# A minibinder against SigM: review of the interface

The binder covered a largely helical surface of the RNA polymerase sigma factor SigM from Planctomycetota. This surface combined helices from distant parts of the target chain with several loops, and it mixed hydrophobic side chains with polar and charged ones.

Target sequence, possibly a single domain of the protein: MLTIRTITEHLLQNRLALTSYIYSVTRNFHLAEDVFQEVCVKAVSQQHNFETRDHLSMWFRVSARNRAIDVIRAREGQYVGLSEDMLGLIEKNWDQAGDPHREKLMDSLRDCLATLTPRSQRIVKLRYFENRPGREVAELMGQKVESAYQAIARIHRILGDCISQKLGTETR

Starting binder, with 66 residues and three helices: VEAIDNFLFILSVVDKQGEEDKKKLYEELENIYEKYSENGDLDKFDDFWQLIFVILLKLYIKYYKK

Predicted structure:
Amino acid sequence: MLTIRTITEHLLQNRLALTSYIYSVTRNFHLAEDVFQEVCVKAVSQQHNFETRDHLSMWFRVSARNRAIDVIRAREGQYVGLSEDMLGLIEKNWDQAGDPHREKLMDSLRDCLATLTPRSQRIVKLRYFENRPGREVAELMGQKVESAYQAIARIHRILGDCISQKLGTETR
Amino acid sequence: VEAIDNFLFILSVVDKQGEEDKKKLYEELENIYEKYSENGDLDKFDDFWQLIFVILLKLYIKYYKK
Repeated sequence: MLTIRTITEHLLQNRLALTSYIYSVTRNFHLAEDVFQEVCVKAVSQQHNFETRDHLSMWFRVSARNRAIDVIRAREGQYVGLSEDMLGLIEKNWDQAGDPHREKLMDSLRDCLATLTPRSQRIVKLRYFENRPGREVAELMGQKVESAYQAIARIHRILGDCISQKLGTETR
Repeated sequence: VEAIDNFLFILSVVDKQGEEDKKKLYEELENIYEKYSENGDLDKFDDFWQLIFVILLKLYIKYYKK
């Protein structure tokens, strides 16, 4: 039987991987955080059901996926997203300690961000590092909502090209 | 945990996969993108997910499609 402390520690130690799994379903960062918190509360309320960390992890993934799908169905009318096989693929790298791919990706992202104009770098900071919605980015940048989304789309294209070139060319 | 961290985690998972698994993942993502594009529903993805689609789709076209 896992204690509440062990359950809480395990879920927090794995927060990035668990929220990323949920995010692949919700396609929305705030919904993914809401689902994560909701299922954490459920896990604590059912502490007597968990004998091992592996059991907790499996239960959490199933519960979080089901809740995330329900949230999307209520919001959008149906679920269209990654298959069970692809969600399982994302899960396979859950326990890799010291993920060097993430560090390499972060370095590539930093290099590519440095190529952006100062105005575009500020948009990226607001949108992705401060997690502000596009409407708020528009207000803070002093531009129309449509213009902010067009600028974000242009930044996506530039960063996508830059990052994919760095990742793709290194696998020759 | 922030959206950028989730983005980097997902991208790192894709980059680690063998070629068969990458191909399947890229095909599923392309199909999802096409469904939402055809329905005019791309705004149901936040901007961060749209960035993931752009990167993964470009890698897919470059290495697995003509």

All structures and binding effects were computed rather than measured, and the predictions may be mistaken. In each trial, a script made one or more replacements in the running best, and the variant was compared with that design.

## Helix 2 and the approach to target R27

Trial 1 made L25I + K35Y + F45Y, which according to the model likely enhanced binding greatly. The starting binder could not be placed reliably on the target, but this variant could. Binder I25 lay against target M86, while binder Y35, also in helix 2, hydrogen-bonded to target Q78 and rested on V80. In the following loop, binder Y45 lay along target R27 and hydrogen-bonded to it. The replacements arrived together, so none could be credited alone. All three entered the running best.

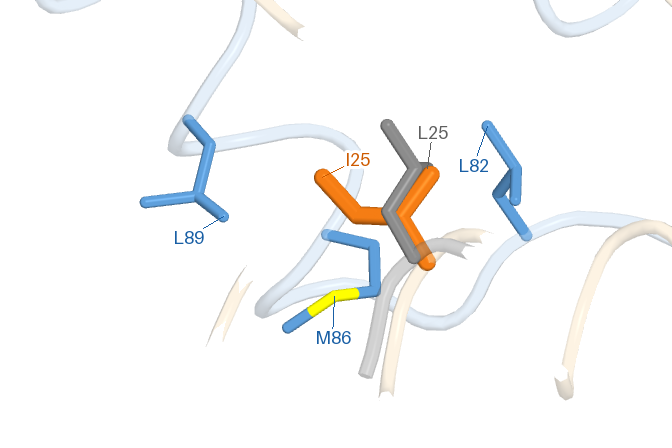
L25I beside target L82, M86 and L89, with the old side chain in gray, the new one in orange and target residues in blue. Dashes in these pictures mark polar contacts in a single prediction; the text counts only contacts that most of the models share.

In trial 2, the W49F variant's predicted engagement with the target faded sharply. Binder W49, in helix 3, had nestled against target Y23, S24 and R27. Phenylalanine preserved the backbone hydrogen bond with Y23 but kept close packing only with R27. The larger tryptophan ring was probably needed to span this patch, and W49 stayed.

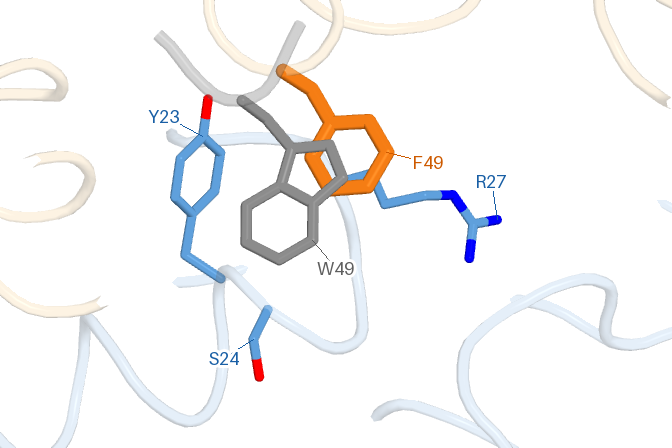
W49F with target Y23, S24 and R27.

Once E28D was introduced in trial 3, the design was predicted to bind far more weakly. Binder E28, in helix 2, had hydrogen-bonded to the backbone and side chain of target S83 and lain against S83 and M86. With aspartate, no dependable binding arrangement emerged. The charge was unchanged, which suggested that a side chain shorter by one carbon could not reach the same partners. E28 was kept.

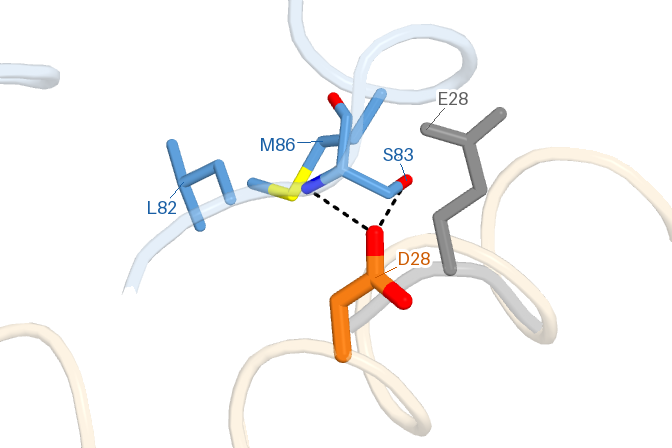
E28D near target L82, S83 and M86.

## The end of helix 1 and the patch around target R27

Trial 4 made D15L, and the model indicated that binding likely improved. Binder D15, late in helix 1, had hydrogen-bonded to target H101, whereas leucine only grazed H101, L105 and L167. Elsewhere, binder F53 gained contact with target R27, binder W49 lost its backbone hydrogen bond with target Y23, and binder K58 left target G160. A nonpolar residue may have suited the nearby target leucines, though the contacts did not clearly explain the gain. D15L was carried forward.

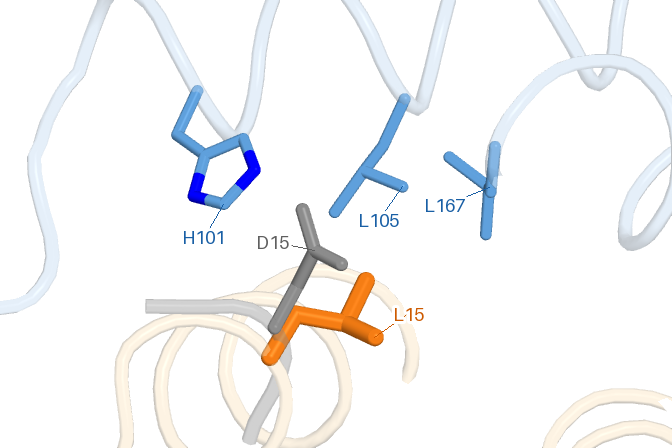
D15L among target H101, L105 and L167.

In trial 5, the Y45I variant's modelled engagement intensified. The binder's loop tyrosine had hydrogen-bonded to target R27 and leaned on it, while isoleucine scarcely reached it. However, binder Y36 now settled against target R27 and E76, and binder D46 against R27. The smaller side chain may have given these neighbours room to close around the arginine. Y45I joined the running best.

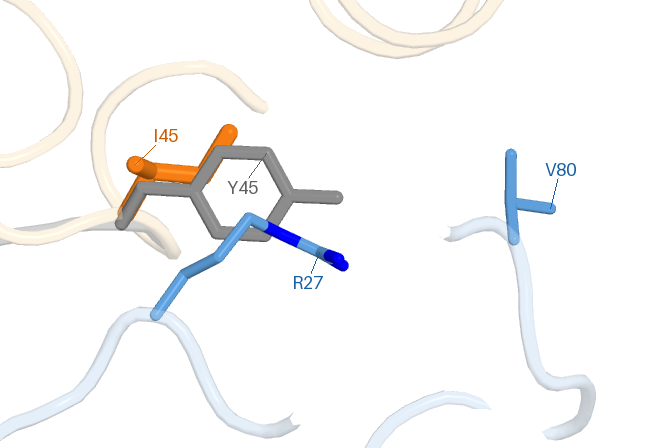
Y45I beside target R27 and V80.

With Y36K in place in trial 6, the design became a much weaker binder in the prediction. Binder Y36, in helix 2, had hydrogen-bonded to target R27 and E76 and fitted against both, as well as V80. Lysine instead sat near the positive charge of target R73. The binder shifted, pulling its V1 off target L16 and its I4 off target M106 and L109. Loss of the ring and charge repulsion plausibly both contributed, and Y36 stayed.

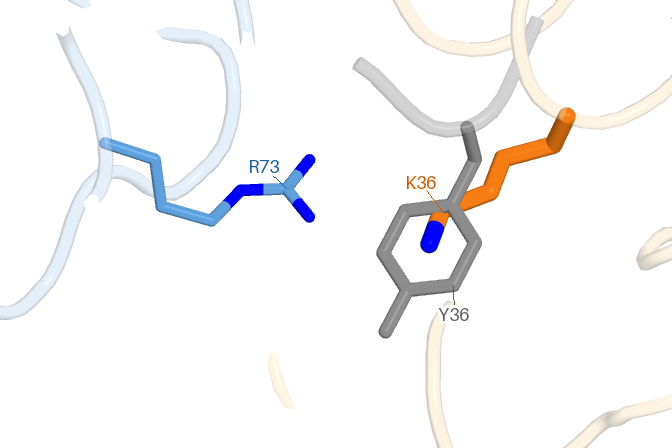
Y36K near target R73, with the two binders superimposed.

## Contacts with target S83, N93 and R127

Trial 7 made E28L, which by the model's account likely diminished binding severely. The variant had no reliable placement on the target. Leucine offered a hydrophobic surface for target M86 but could not reproduce the glutamate's hydrogen bonds to target S83. Together with the aspartate result, this suggested that the position needed both reach and a polar tip. The running best was unchanged.

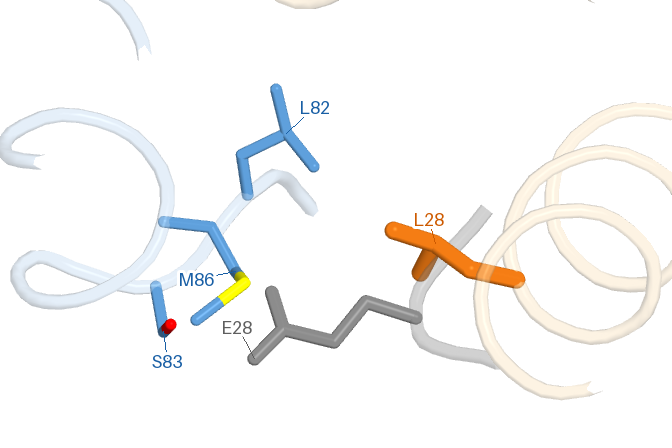
E28L overlaid on the earlier complex, with target L82, S83 and M86.

In trial 8, the Q17L + D47I + W49I variant's computed engagement fell steeply, and its position on the target became uncertain. Binder Q17, in a loop, had hydrogen-bonded to target N93. In helix 3, binder D47 had formed a salt bridge with target R127, hydrogen-bonded to H156 and touched Y128, while binder W49 had covered target Y23, S24 and R27. Aliphatic side chains could supply neither the polar bonds nor the broad ring, but the cost of each replacement could not be separated. None was kept.

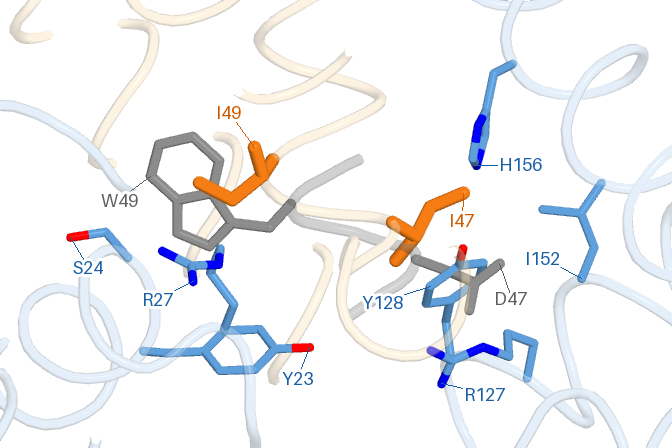
D47I + W49I with target Y23, S24, R27, R127, Y128, I152 and H156.

## The binder's N-terminal segment and the loop before helix 3

Once L8V was introduced in trial 9, predicted binding was neither tighter nor weaker. Valine in helix 1 met target R102, L105 and M106, as leucine had, so the smaller hydrophobic residue apparently sufficed. Binder F7 and K58 gained contacts with target L109 and S164, respectively, while binder E28 lost its packing with target S83 and binder Q50 its hydrogen bond to target H156. L8 remained.

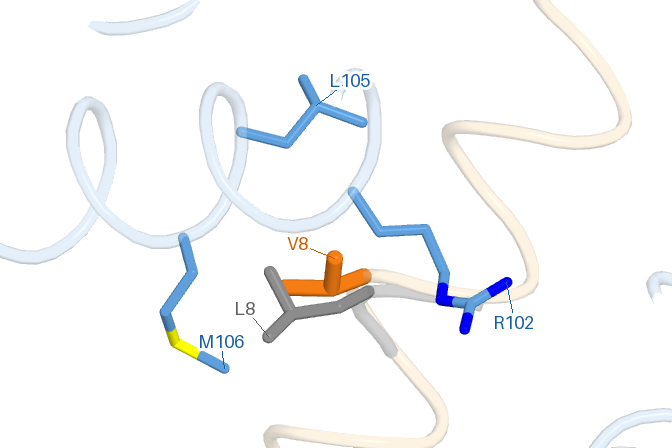
L8V against target R102, L105 and M106.

Trial 10 made D46S, and the model suggested that binding likely weakened. Binder D46, in the loop before helix 3, had hydrogen-bonded to target Y23 and to the backbones of R27 and F29, while fitting against Y23, R27 and N28. Serine retained the backbone bonds and still touched Y23, but lost the hydrogen bond to Y23 and the packing with R27 and N28. Binder Y36 also lost its packing with R27. The carboxylate seemed to organize this junction more fully than a hydroxyl could, and D46 stayed.

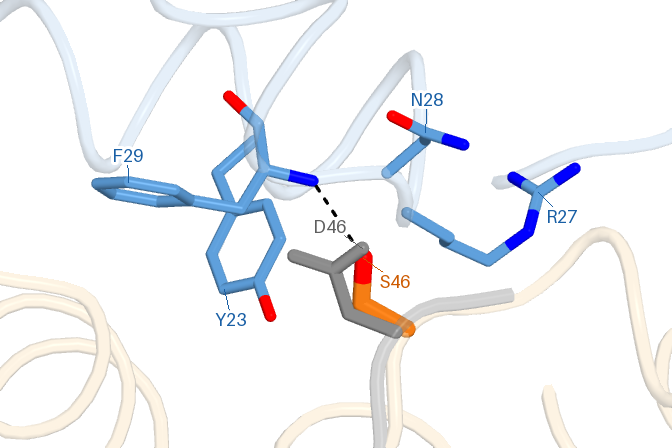
D46S with target Y23, R27, N28 and F29.

In trial 11, the F9W variant's engagement was predicted to remain steady. Both rings, projecting from helix 1, contacted target L16, A17, S20, W94 and R102. The pocket apparently had room for tryptophan, but the extra bulk found no new partner. The running best kept F9.

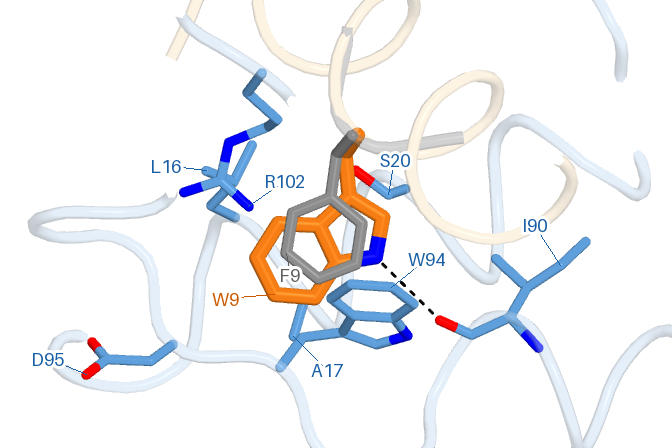
F9W among target L16, A17, S20, I90, W94, D95 and R102.

After E2K in trial 12, the binder was expected to hold about as tightly as before. Either residue, in the binder's N-terminal loop, only brushed target F29. So marginal a contact probably explained why reversing the charge mattered little. The replacement was not adopted.

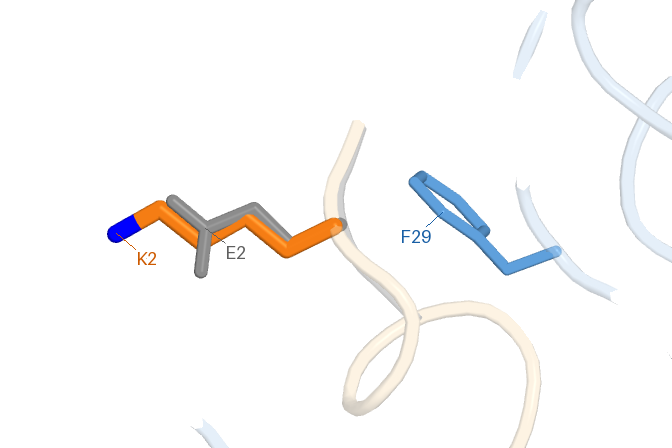
E2K near target F29.

## Helix 3 and its preceding loop

Trial 13 made V54Q, which in the model likely had no real effect on binding. Binder V54, in helix 3, had rested on target G160, whereas glutamine reached H156 and R157. Binder K58 took up contact with G160, and binder L51 met target I163. The exchange of contacts appeared roughly even, and V54 was retained.

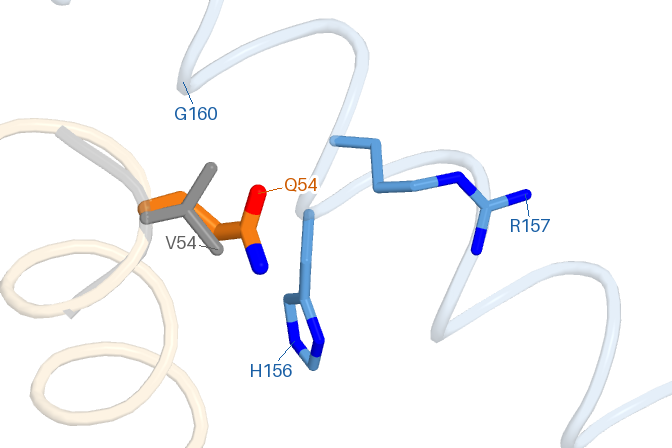
V54Q beside target H156, R157 and G160.

In trial 14, the D46M variant's predicted engagement dropped sharply, leaving no trustworthy model of the complex. Methionine put a longer, nonpolar side chain where the binder's aspartate had hydrogen-bonded to target Y23 and the F29 backbone. Serine had preserved part of that network at a smaller cost, so the site probably needed a compact polar residue. D46 again stayed.

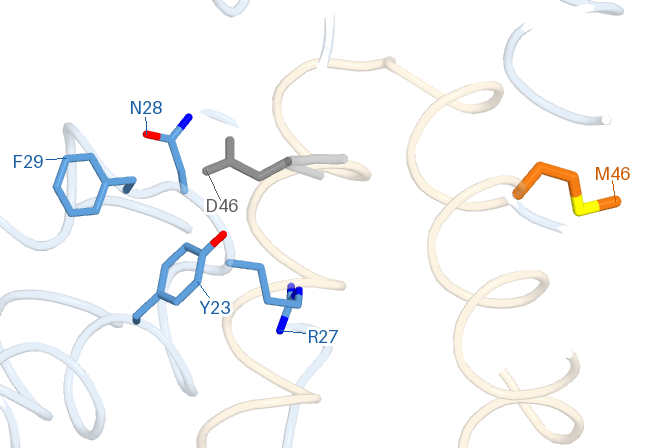
D46M overlaid on the earlier complex, with target Y23, R27, N28 and F29.

Once F48A was introduced in trial 15, the design became a weaker binder in the model. Binder F48, early in helix 3, had pressed against target Y128 and F129, while alanine only skimmed Y23 and Y128. Packing was also lost between binder I4 and target M106 and between binder Y36 and target R27, as was the hydrogen bond from binder Q50 to target H156. Removing the ring likely left a gap in an aromatic cluster. F48 was kept.

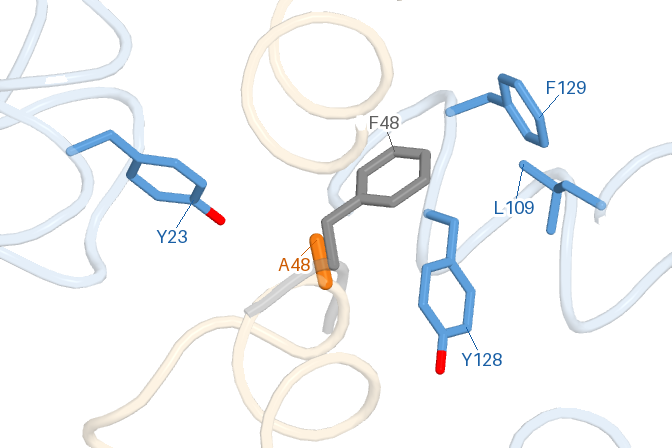
F48A with target Y23, L109, Y128 and F129.

## The target-facing sides of helices 1 and 2

Trial 16 made V1M + N6E + F9E, which the model indicated likely reduced binding greatly. The variant could not be positioned with confidence. At the binder's N-terminus, V1 had touched target R15 and L16. In helix 1, binder N6 had hydrogen-bonded to target T19 and S20, and binder F9 had filled the pocket around target L16 and W94. Burying a carboxylate there was a plausible penalty, but no variant isolated it from the other replacements. All three were discarded.

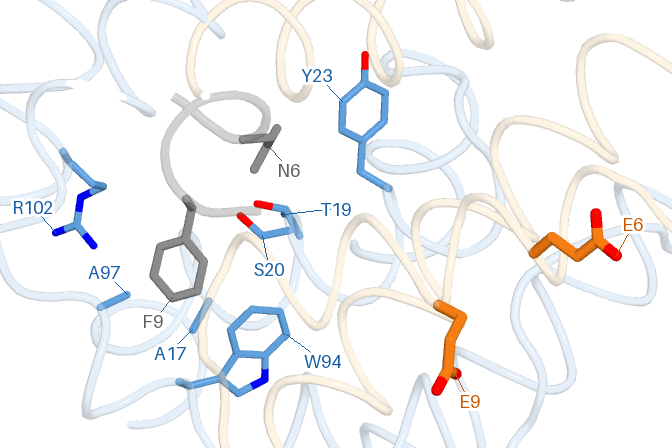
N6E + F9E overlaid on the earlier complex, with target A17, T19, S20, Y23, W94, A97 and R102.

In trial 17, the E28Q variant's computed engagement held steady. Glutamine kept the hydrogen bonds to the backbone and side chain of target S83 and still lay against M86, although packing with S83 lapsed. Set beside the aspartate and leucine variants, this implied that length and hydrogen bonding mattered more than negative charge. The running best retained E28.

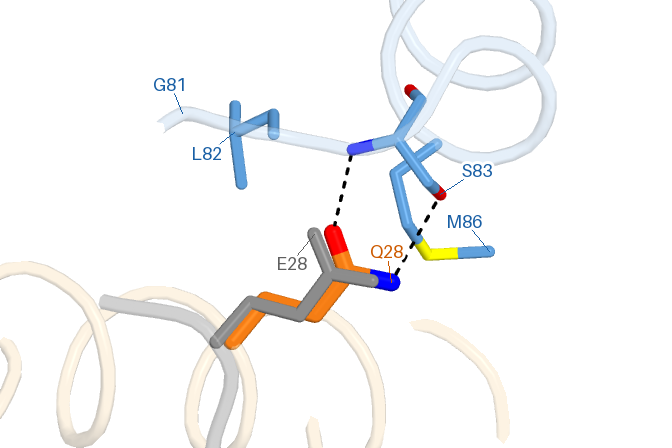
E28Q beside target G81, L82, S83 and M86.

With K16S introduced in trial 18, the design was predicted to bind neither more nor less tightly. Binder K16, at the end of helix 1, had hydrogen-bonded to the backbone of target Q96 and touched A97. Serine made no lasting contact, while binder K58 gained one with target G160. The contacts of K16 thus seemed dispensable, but the replacement was not carried forward.

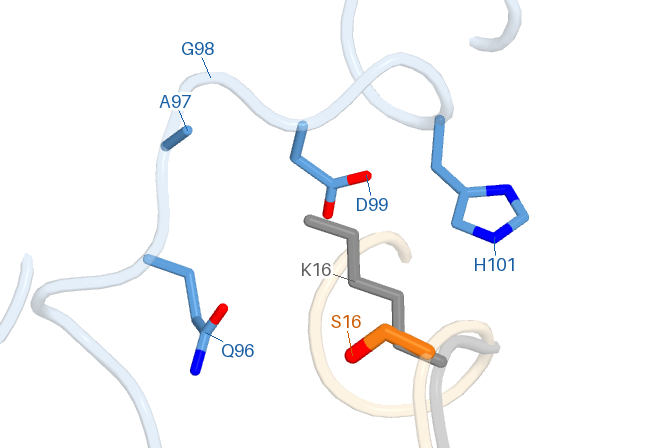
K16S near target Q96, A97, G98, D99 and H101.

## The interface as a whole

The best design overall came from trial 5 and differed from the start by D15L + L25I + K35Y + F45I. It ranked far above the start, and its interface was predicted with confidence.

Final binder: VEAIDNFLFILSVVLKQGEEDKKKIYEELENIYEYYSENGDLDKIDDFWQLIFVILLKLYIKYYKK

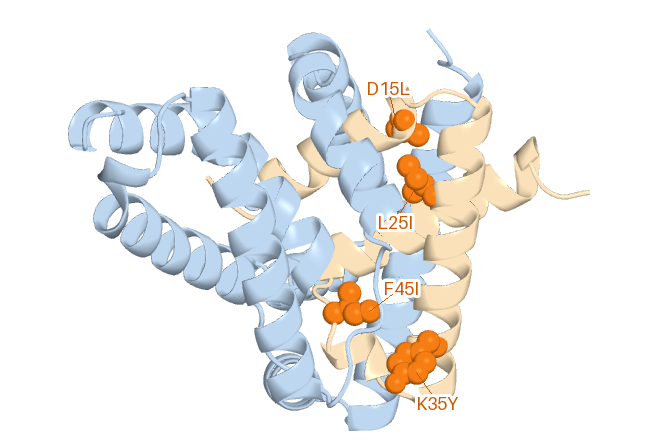
The final complex, with the target in pale blue, the binder in pale orange and side chains that differ from the start as orange spheres.

The predictions favored a binder that enclosed target Y23 and R27, using tyrosine at binder position 36, aspartate at 46 and tryptophan at 49, with isoleucine preferred to tyrosine at 45. They also favored an aromatic ring at binder position 48 against target Y128 and F129, glutamate or glutamine at 28 to reach target S83, and leucine over aspartate at 15. Support for binder I25 and Y35, and for keeping N6, D47 and a ring at position 9, came from their contacts and from combined replacements, so it was less certain.

Binder positions 2, 8, 16 and 54 tolerated the replacements tried, and position 9 accepted either phenylalanine or tryptophan. The predictions argued against shrinking the side chain at 48 or 49, putting lysine at 36 near target R73, giving up the aspartate at 46, or making position 28 shorter or nonpolar.